Minibinder design against a TorD family chaperone

The target is a molecular chaperone of the TorD family from Bacillales, possibly a single domain of the protein. Its site is largely helical, with adjoining loops and a short strand.

Target sequence: MAISPVQTLEVPDVCHRWLENRGTVYELLIDFMGNSPSLSMIAEWSRGSGIGKAAEGTQGGADLVNYLCGRSPEELVKICEYEGVEYRRLLERNKQRPLSESQYTKSGCVRDVAECYETVGVAFNKLHGEADDHLAIELEFMTVLHDRMLNNCYGEDGLLKLMAAQEQFLEEHLLAWVPSLCEDMKASTDSPLYRGLFRLLEEFLVQDLRMLRVWRQSREAELYINQADKMERM

Starting binder, 86 residues: MEIIDYRKDRYGLKLKEGGSLRPGNLSKEQEDMLDKLIDKLTENFEQYEELLEEEKDEIRDNFNVPEEDLEVVIAAIKFEVEKKKQ

This is the structural model for those sequences.
């Protein structure tokens, strides 16, 4: 009985740590950008290794380690009280929806991002009235593509298309506005949580695009070599 | 078409609106029980930490606190008692 090999992704050495940590870093950002900083959420991230994974490649992650990790229960309660107030001031009570791409690009980008989602067969059920261009939804879209890439057997062409879709979304949507968002947020708060999170967000998205490009180019080079070898045997 | 539910807070403990550090999703009865506990601890402030330790299992059971969160819930109760006493 022939057992098909597990589809290997052939990840360049330089990309290995990034890819191992990638899903967790997105989850960290989605949790804190999409939700108030509840005591259980802060305590769970403080206990786990996920913030440490974010710190491996970013200063924002290192700042979050310093603020949240190794804290006593009493310290976490004080952090939670302070950051809950900052969350409501900074992100909840401002009816201008500061975490939306359309606030920064001044275009019909809500429809444009929804079309990106639809092109790969995705739609979001927005339970809190968010538009499709809300930061946490755009980040969630990246996790959908990430999971498809890692768990899919579309073959090499399908993998390359998923990589390209992620790169394009980073270039044309997330990185088109996140640097401006981060500048605004750093000017608006002294919160160590949110300053760390926005610094992490920008640093990680730049890293994410760079690593996807490195990986995709490696896969494209491999395909070219295999086609050249096949033609040589003729 | 894959429909993705935008992520809800998956954690069982939430701050109440207005900065409270109480567990979220408490019933009215549970909130009354917690209010009475905090009042009792505040009225017996000199021994409140010993009394709170004696109530630890009741807090876990009555408020459905996951074991891994019990220490932070206890710390939140302490914070509220000490704030109320000042």
């Amino acid at each position: 009985m022939a057992i098909s090999p597990v589809q290997t992704l052939e990840v360049p050495d330089v990309c290995h740590r990034w890819l191992e940590n990638r899903g967790t870093v997105y989850e960290l950002l989605i949790d804190f950008m999409g939700n108030s900083p509840s005591l259980s959420m802060i305590a769970e991230w403080s206990r786990g290794s996920g913030i440490g994974k974010a710190a491996e490649g970013t200063q924002g992650g290192a700042d979050l380690v310093n603020y949240l990790c190794g804290r006593s229960p009493e310290e976490l309660v004080k952090i939670c009280e302070y950051e809950g107030v900052e969350y409501r001031r900074l992100l909840e009570r401002n009816k201008q929806r500061p975490l939306s791409e359309s606030q920064y690009t001044k275009s019909g980008c809500v429809r444009d991002v929804a079309e990106c989602y639809e092109t790969v067969g995705v739609a979001f059920n927005k339970l809190h009235g968010e538009a499709d261009d809300h930061l946490a939804i755009e980040l969630e879209f990246m996790t959908v593509l990430h999971d498809r890439m890692l768990n899919n057997c579309y073959g090499e062409d399908g993998l390359l298309k998923l990589m390209a879709a992620q790169e394009q979304f980073l270039e044309e949507h997330l990185l088109a506005w996140v640097p401006s968002l981060c500048e605004d947020m750093k000017a608006s708060t002294d919160s160590p949580l949110y300053r760390g999170l926005f610094r992490l967000l920008e640093e990680f998205l730049v890293q994410d695009l760079r690593m996807l490009r490195v990986w995709r180019q490696s896969r494209e080079a491999e395909l070219y070599i295999n086609q050249a070898d096949k033609m040589e045997r003729m | 078409m894959e429909i993705i539910d935008y992520r809800k807070d998956r954690y069982g403990l939430k701050l109440k609106e207005g900065g409270s550090l109480r567990p979220g999703n408490l019933s009215k009865e549970q909130e009354d029980m917690l209010d009475k506990l905090i009042d009792k601890l505040t009225e017996n402030f000199e021994q409140y930490e010993e009394l709170l330790e004696e109530e630890k299992d009741e807090i876990r059971d009555n408020f459905n606190v996951p074991e891994e969160d019990l220490e932070v819930v206890i710390a939140a109760i302490k914070f509220e008692v000490e704030k109320k006493k000042q």

The binder's first strand pairs with the target backbone from Gly121 to Asn125. Its first helix lies near target Asp31, and its fourth runs across target Arg47 and the stretch from Pro73 to Glu81. All structures and effects described here are computed predictions, judged at the interface, and none is measured. Each round modifies the baseline, the best design so far.

1. Binder Leu15 to Phe with Glu71 to Asn is predicted to be neutral. Position 15, in a loop, trades target Cys80 for Leu39 and Ser40, while Asn71 sits more closely against target Pro73. Binder Lys8 loses target Leu127. Contacts are mostly redistributed, and the baseline stands.

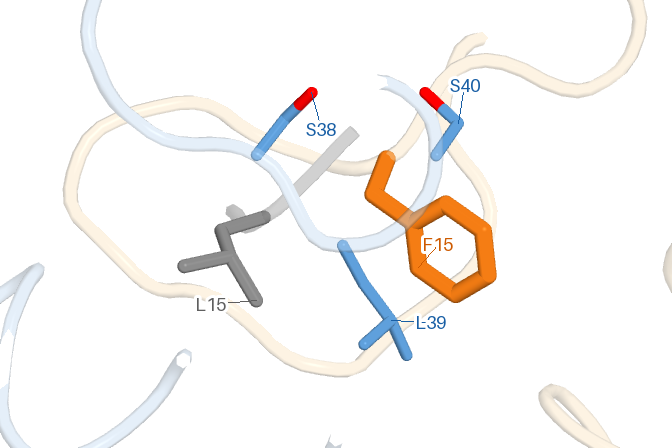
Leu15 to Phe near target Ser38, Leu39 and Ser40, with the old side chain gray, the new one orange and target residues blue. Here and below, any dashes link polar atoms that lie close in one sampled model; some don't hold up in repeat predictions, and the text doesn't count them.

2. Together, binder Lys16 to Ile and Ala75 to Leu are predicted to be strongly deleterious. Lys16 has no consistent target contact, whereas Ala75, on the fourth helix, rests against target Pro73 and Glu74. The variant cannot be placed reliably and is dropped. Leucine may crowd the helix contact, though neither substitution is isolated.

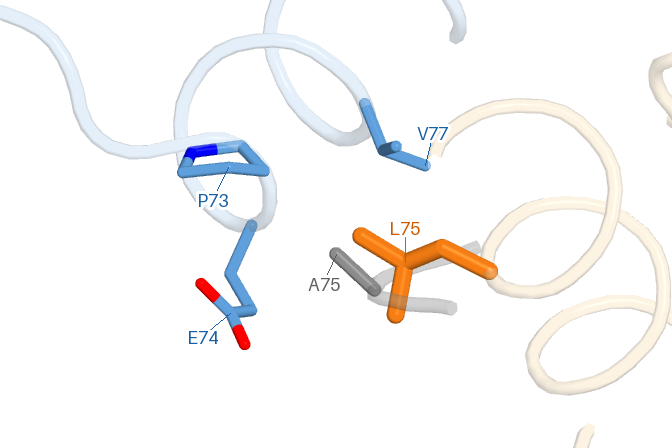
Ala75 to Leu beside target Pro73, Glu74 and Val77.

3. Binder Phe79 to Gly with Lys83 to Pro is also predicted to be strongly deleterious, and yields no dependable complex. The pair removes a ring lying across target Val77, Lys78 and Glu81, plus a salt bridge to Glu81. Glycine and proline both tend to destabilize helices, which may compound the loss. Neither is kept.

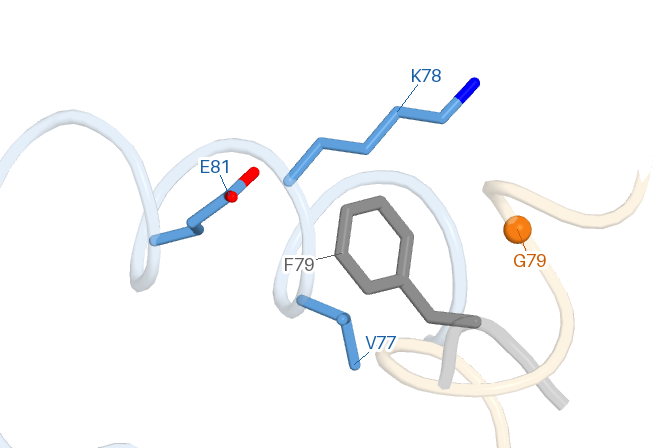
Phe79 to Gly opposite target Val77, Lys78 and Glu81.

4. On its own, binder Ala75 to Val is predicted to be deleterious. Valine retains target Pro73 and Glu74 and adds Val77, but binder Val72 loses target Ala43, and binder Lys8 loses Leu127. A new salt bridge from binder Glu68 to target Arg47 does not compensate. The likely reading is that this close approach has little room beyond a methyl group, so alanine stays.

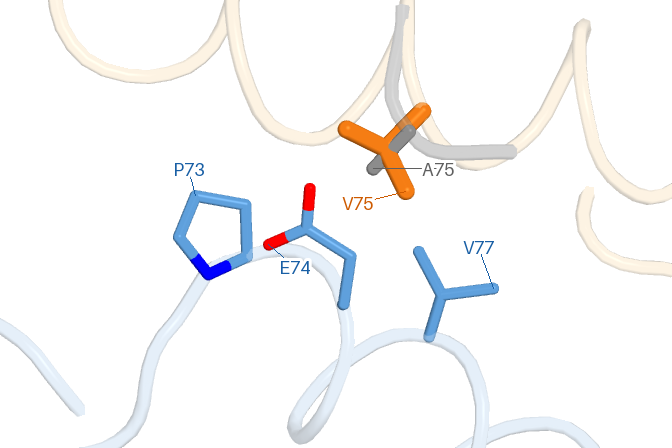
Ala75 to Val against target Pro73, Glu74 and Val77.

5. For binder Asp5 to Glu and Tyr6 to Trp, the predicted effect is neutral. Glu5 preserves the hydrogen bond to target Asn125. Trp6 keeps the backbone pairing with Asn125 and the contacts with target Glu130, Ala136 and Ile137, exchanging tyrosine's hydrogen bond to the Gly34 backbone for packing against Gly34 and Ile30. Either ring appears to fit, and the baseline is unchanged.

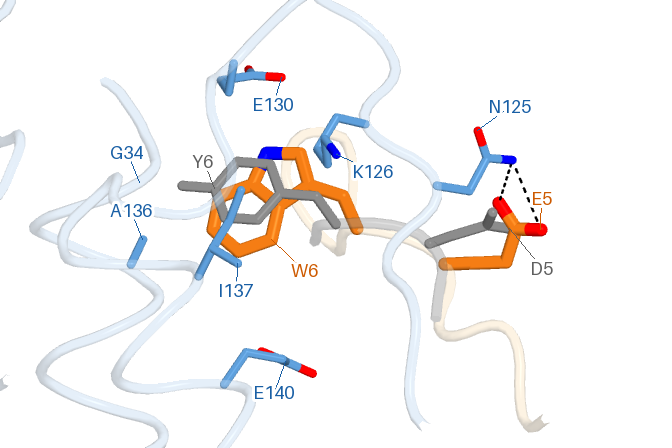
Tyr6 to Trp and Asp5 to Glu near target Gly34, Asn125, Glu130, Ala136 and Ile137.

6. Combining binder Lys8 to Tyr with Phe79 to Pro is predicted to be strongly deleterious. In the baseline, Lys8 touches target Leu127 and Phe79 covers target Val77, Lys78 and Glu81. The variant has no trustworthy binding position and is discarded. Proline plausibly costs both the ring's packing and helical regularity, but Tyr8 may contribute.

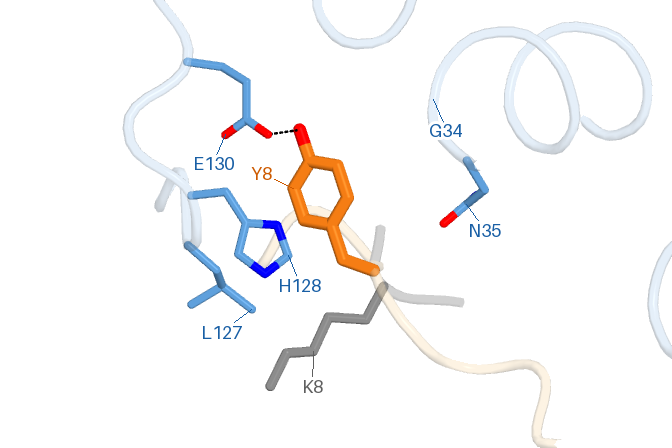
Lys8 to Tyr near target Asn35, Leu127 and His128.

7. Binder Leu15 to Tyr with Phe79 to Tyr is predicted to be beneficial. Tyr79 retains the phenylalanine's packing and adds a hydrogen bond to target Glu81. Tyr15 gives up target Cys80 and only grazes Ser36. A ring that can also bond to a nearby carboxylate offers the simpler explanation, although the two effects are not separated. Both tyrosines enter the baseline.

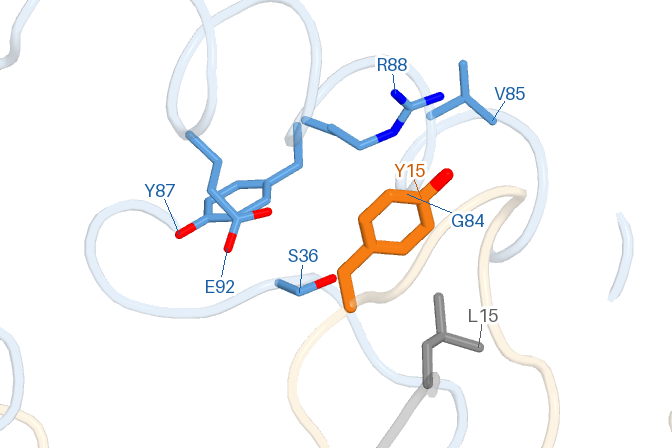
Leu15 to Tyr near target Ser36, Tyr87 and Arg88.

8. A strongly deleterious effect is predicted for binder Lys8 to Arg with Ala75 to Asp. Lys8 now has only marginal contact with target Leu127, while Ala75 still meets target Pro73 and Glu74. No reliable arrangement emerges to inspect, but aspartate would add bulk at a seemingly tight spot, and negative charge beside Glu74. The pair is set aside.

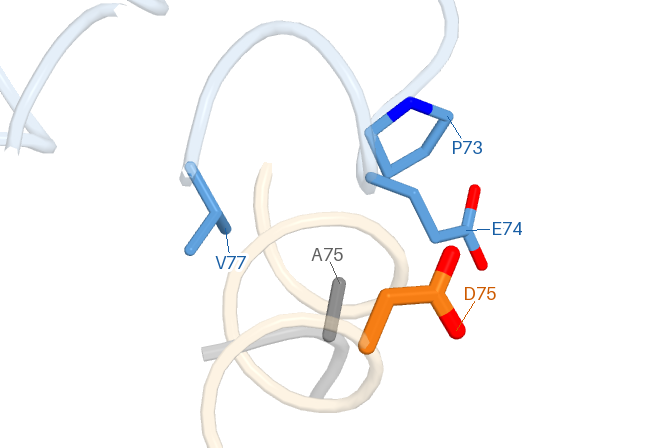
Ala75 to Asp facing target Pro73, Glu74 and Val77.

9. Binder Lys8 to Met with Ala75 to Asn is likewise predicted to be strongly deleterious. Met8 brushes target Asn35, and Asn75 keeps target Pro73 and Glu74. Binder Arg7 leaves target Gly34 and Glu130 for a salt bridge with Glu140. These exchanges do not clearly explain so large a penalty, though it again accompanies a larger residue at 75. The baseline holds.

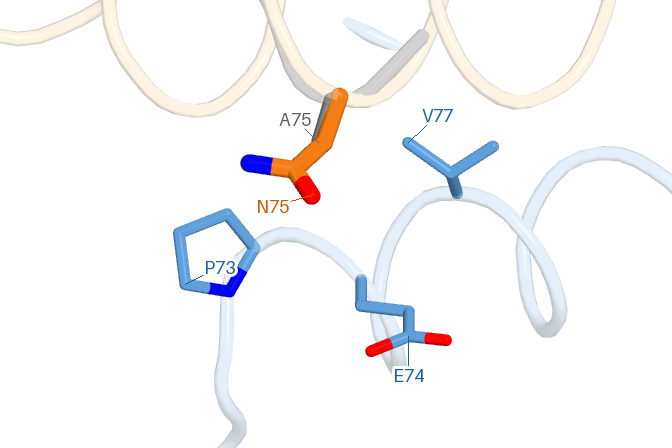
Ala75 to Asn alongside target Pro73, Glu74 and Val77.

10. Substituting binder Asp69 to Gln and Ala76 to Val is predicted to be strongly deleterious, leaving the complex too uncertain to read. Neutral glutamine cannot reproduce the salt bridge from Asp69 to target Arg47. Ala76 lies just within reach of target Leu39 and Val77, where a branched side chain might disturb the helix. Either could be responsible, and both are rejected.

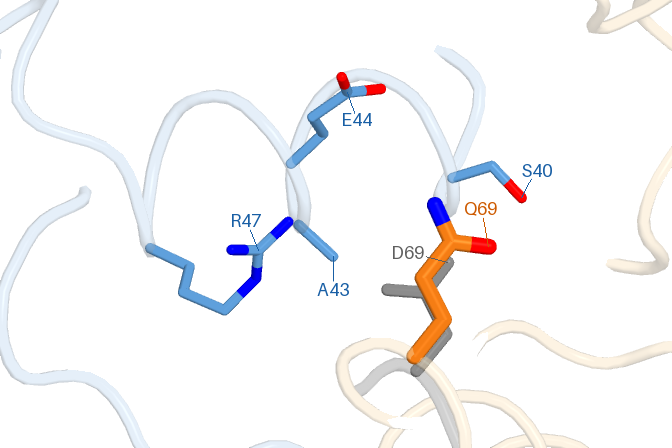
Asp69 to Gln near target Ala43, Glu44 and Arg47.

11. With binder Met1 to Gln and Val72 to Trp, the prediction is strongly deleterious. Met1 lies along target Glu118, Gly121, Val122 and Ala123, whereas the more polar glutamine only skims the last three. Trp72 keeps target Pro73 and reaches Ala43, Ser72 and Leu76, but loses Leu39. A looser strand end or an oversized ring could account for the result. Neither carries forward.

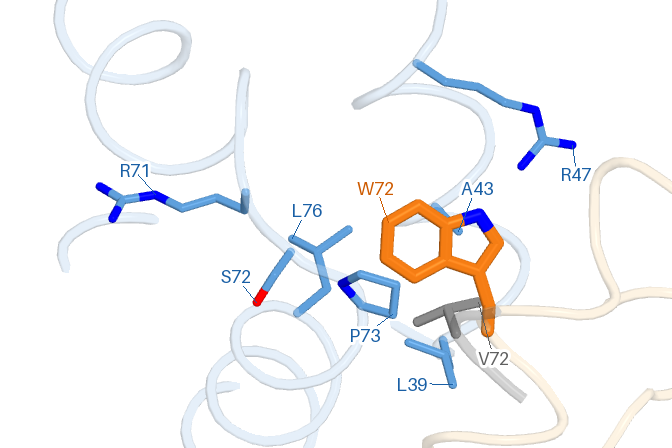
Val72 to Trp among target Leu39, Ala43, Pro73 and Leu76.

12. The single substitution of binder Gly18 to Ala is predicted to be beneficial. Glycine scarcely reaches target Arg88, while alanine nestles against Gly84, Tyr87 and Arg88. Further along the loop, binder Ser20 gains a backbone hydrogen bond with target Leu39, and binder Leu21 also meets Leu39. The methyl group may both add packing and restrain a flexible loop. Ala18 joins the baseline.

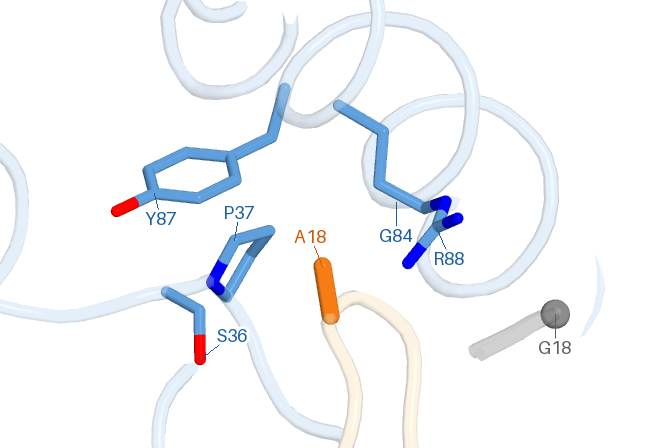
Gly18 to Ala near target Gly84, Tyr87 and Arg88.

13. Binder Tyr11 to Asp paired with Lys16 to Trp is predicted to be beneficial. The binder shifts, and Trp16 lies against target Leu39 and Ser40, with backbone hydrogen bonds to Ser38 and Ser40, where lysine only grazed Ser36. Asp11 bonds to target Asn35, but replaces tyrosine's hydrogen bond to Asp31 with a close approach of like charges. Binder Arg10 loses its salt bridge to Asp31, and Ala18 leaves target Gly84 and Tyr87. Better loop anchoring may outweigh these costs, though the credit belongs to the pair, which is adopted.

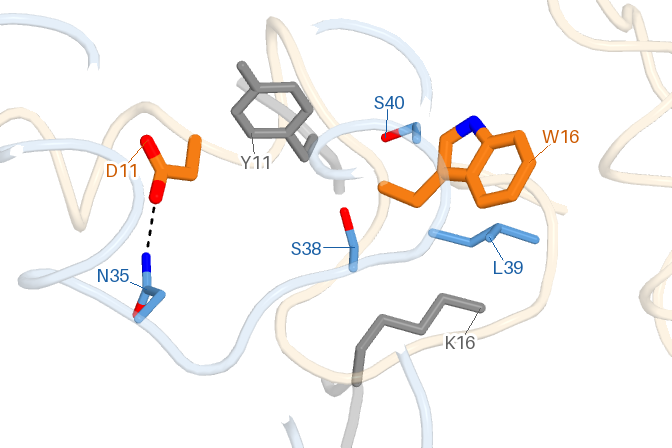
Tyr11 to Asp and Lys16 to Trp near target Asn35, Ser38, Leu39 and Ser40.

14. Changing binder Arg7 to Ile and Gly19 to Met is predicted to be strongly deleterious. Position 7 abandons target Ile30 and a backbone hydrogen bond to Glu140 for contact with Leu127. Met19 reaches target Arg88 but loses glycine's backbone bonding with Ser36 and Pro37. The binder moves, perhaps because two attachment points are disturbed at once. The baseline remains.

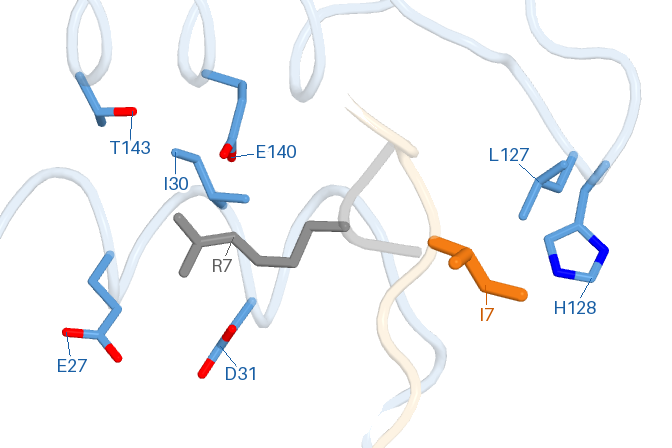
Arg7 to Ile near target Ile30, Leu127 and Glu140.

15. Binder Tyr15 to Leu with Trp16 to Ile is predicted to be deleterious. In the current baseline, Tyr15 hydrogen-bonds to target Asp31 and lies against Met41 and Glu44, a patch originally held by binder Tyr11. Leu15 makes no lasting contact, Ile16 only brushes target Ser38, and the binder shifts. Aliphatic side chains seem unable to replace the two rings in this arrangement, so both rings stay.

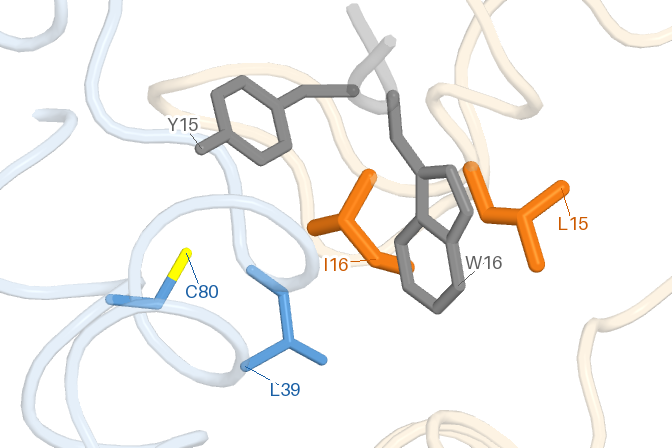
Tyr15 to Leu and Trp16 to Ile, shown with target Leu39 and Cys80.

16. For binder Tyr6 to Gln with Ser20 to Phe, the predicted outcome is strongly deleterious. Gln6 hydrogen-bonds to target Glu130 and the Leu127 backbone, but loses Ala136 and the backbone pairing with Asn125. Phe20 forfeits the backbone bond to target Leu39 and makes only glancing contacts. The new polar bonds apparently cannot offset these losses, and the pair is dropped.

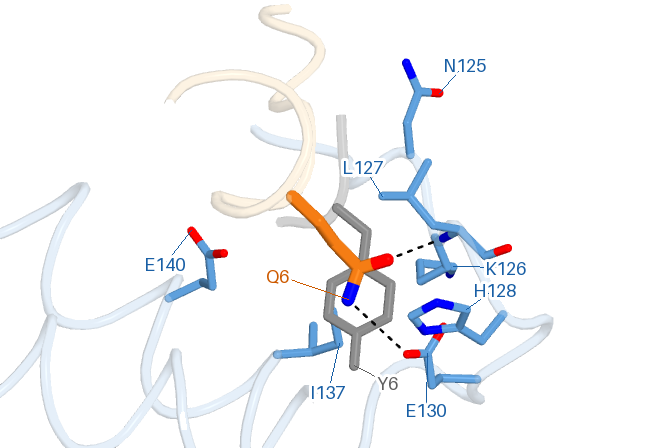
Tyr6 to Gln near target Asn125, Leu127, Glu130 and Ile137.

The best design comes from round 13 and carries Tyr11 to Asp, Leu15 to Tyr, Lys16 to Trp, Gly18 to Ala and Phe79 to Tyr. Its interface is confidently modelled and predicted to be much better than the starting one.

Final binder: MEIIDYRKDRDGLKYWEAGSLRPGNLSKEQEDMLDKLIDKLTENFEQYEELLEEEKDEIRDNFNVPEEDLEVVIAAIKYEVEKKKQ

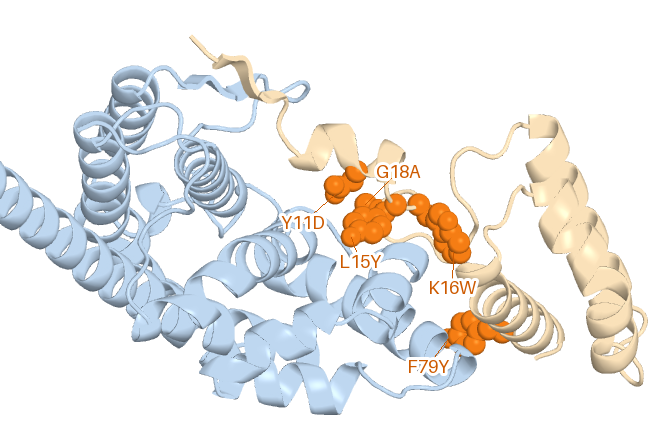
The final complex, with the target pale blue, the binder pale orange and side chains that differ from the start as orange spheres.

The predictions favor a binder that pairs its backbone with target Gly121 to Asn125, with methionine at binder position 1, an aromatic ring at 6 against target Ala136 and Ile137, and Arg7 by target Ile30. In the binder loop, they favor Tyr15 at target Asp31, Trp16 over target Leu39 and Ser40, alanine at 18, and small residues at 19 and 20 that bond to the target backbone. On the fourth helix, they favor an acid at 69 for target Arg47, compact Val72 and Ala75 against target Pro73, and Tyr79 and Lys83 engaging target Glu81.

They argue against enlarging position 75, putting glycine or proline in that helix, stripping the interface rings, or sacrificing backbone hydrogen bonds for side-chain contacts. Only the preferences for alanine over glycine at 18 and over valine at 75 rest on isolated substitutions; the others are inferred from paired changes and modelled contacts.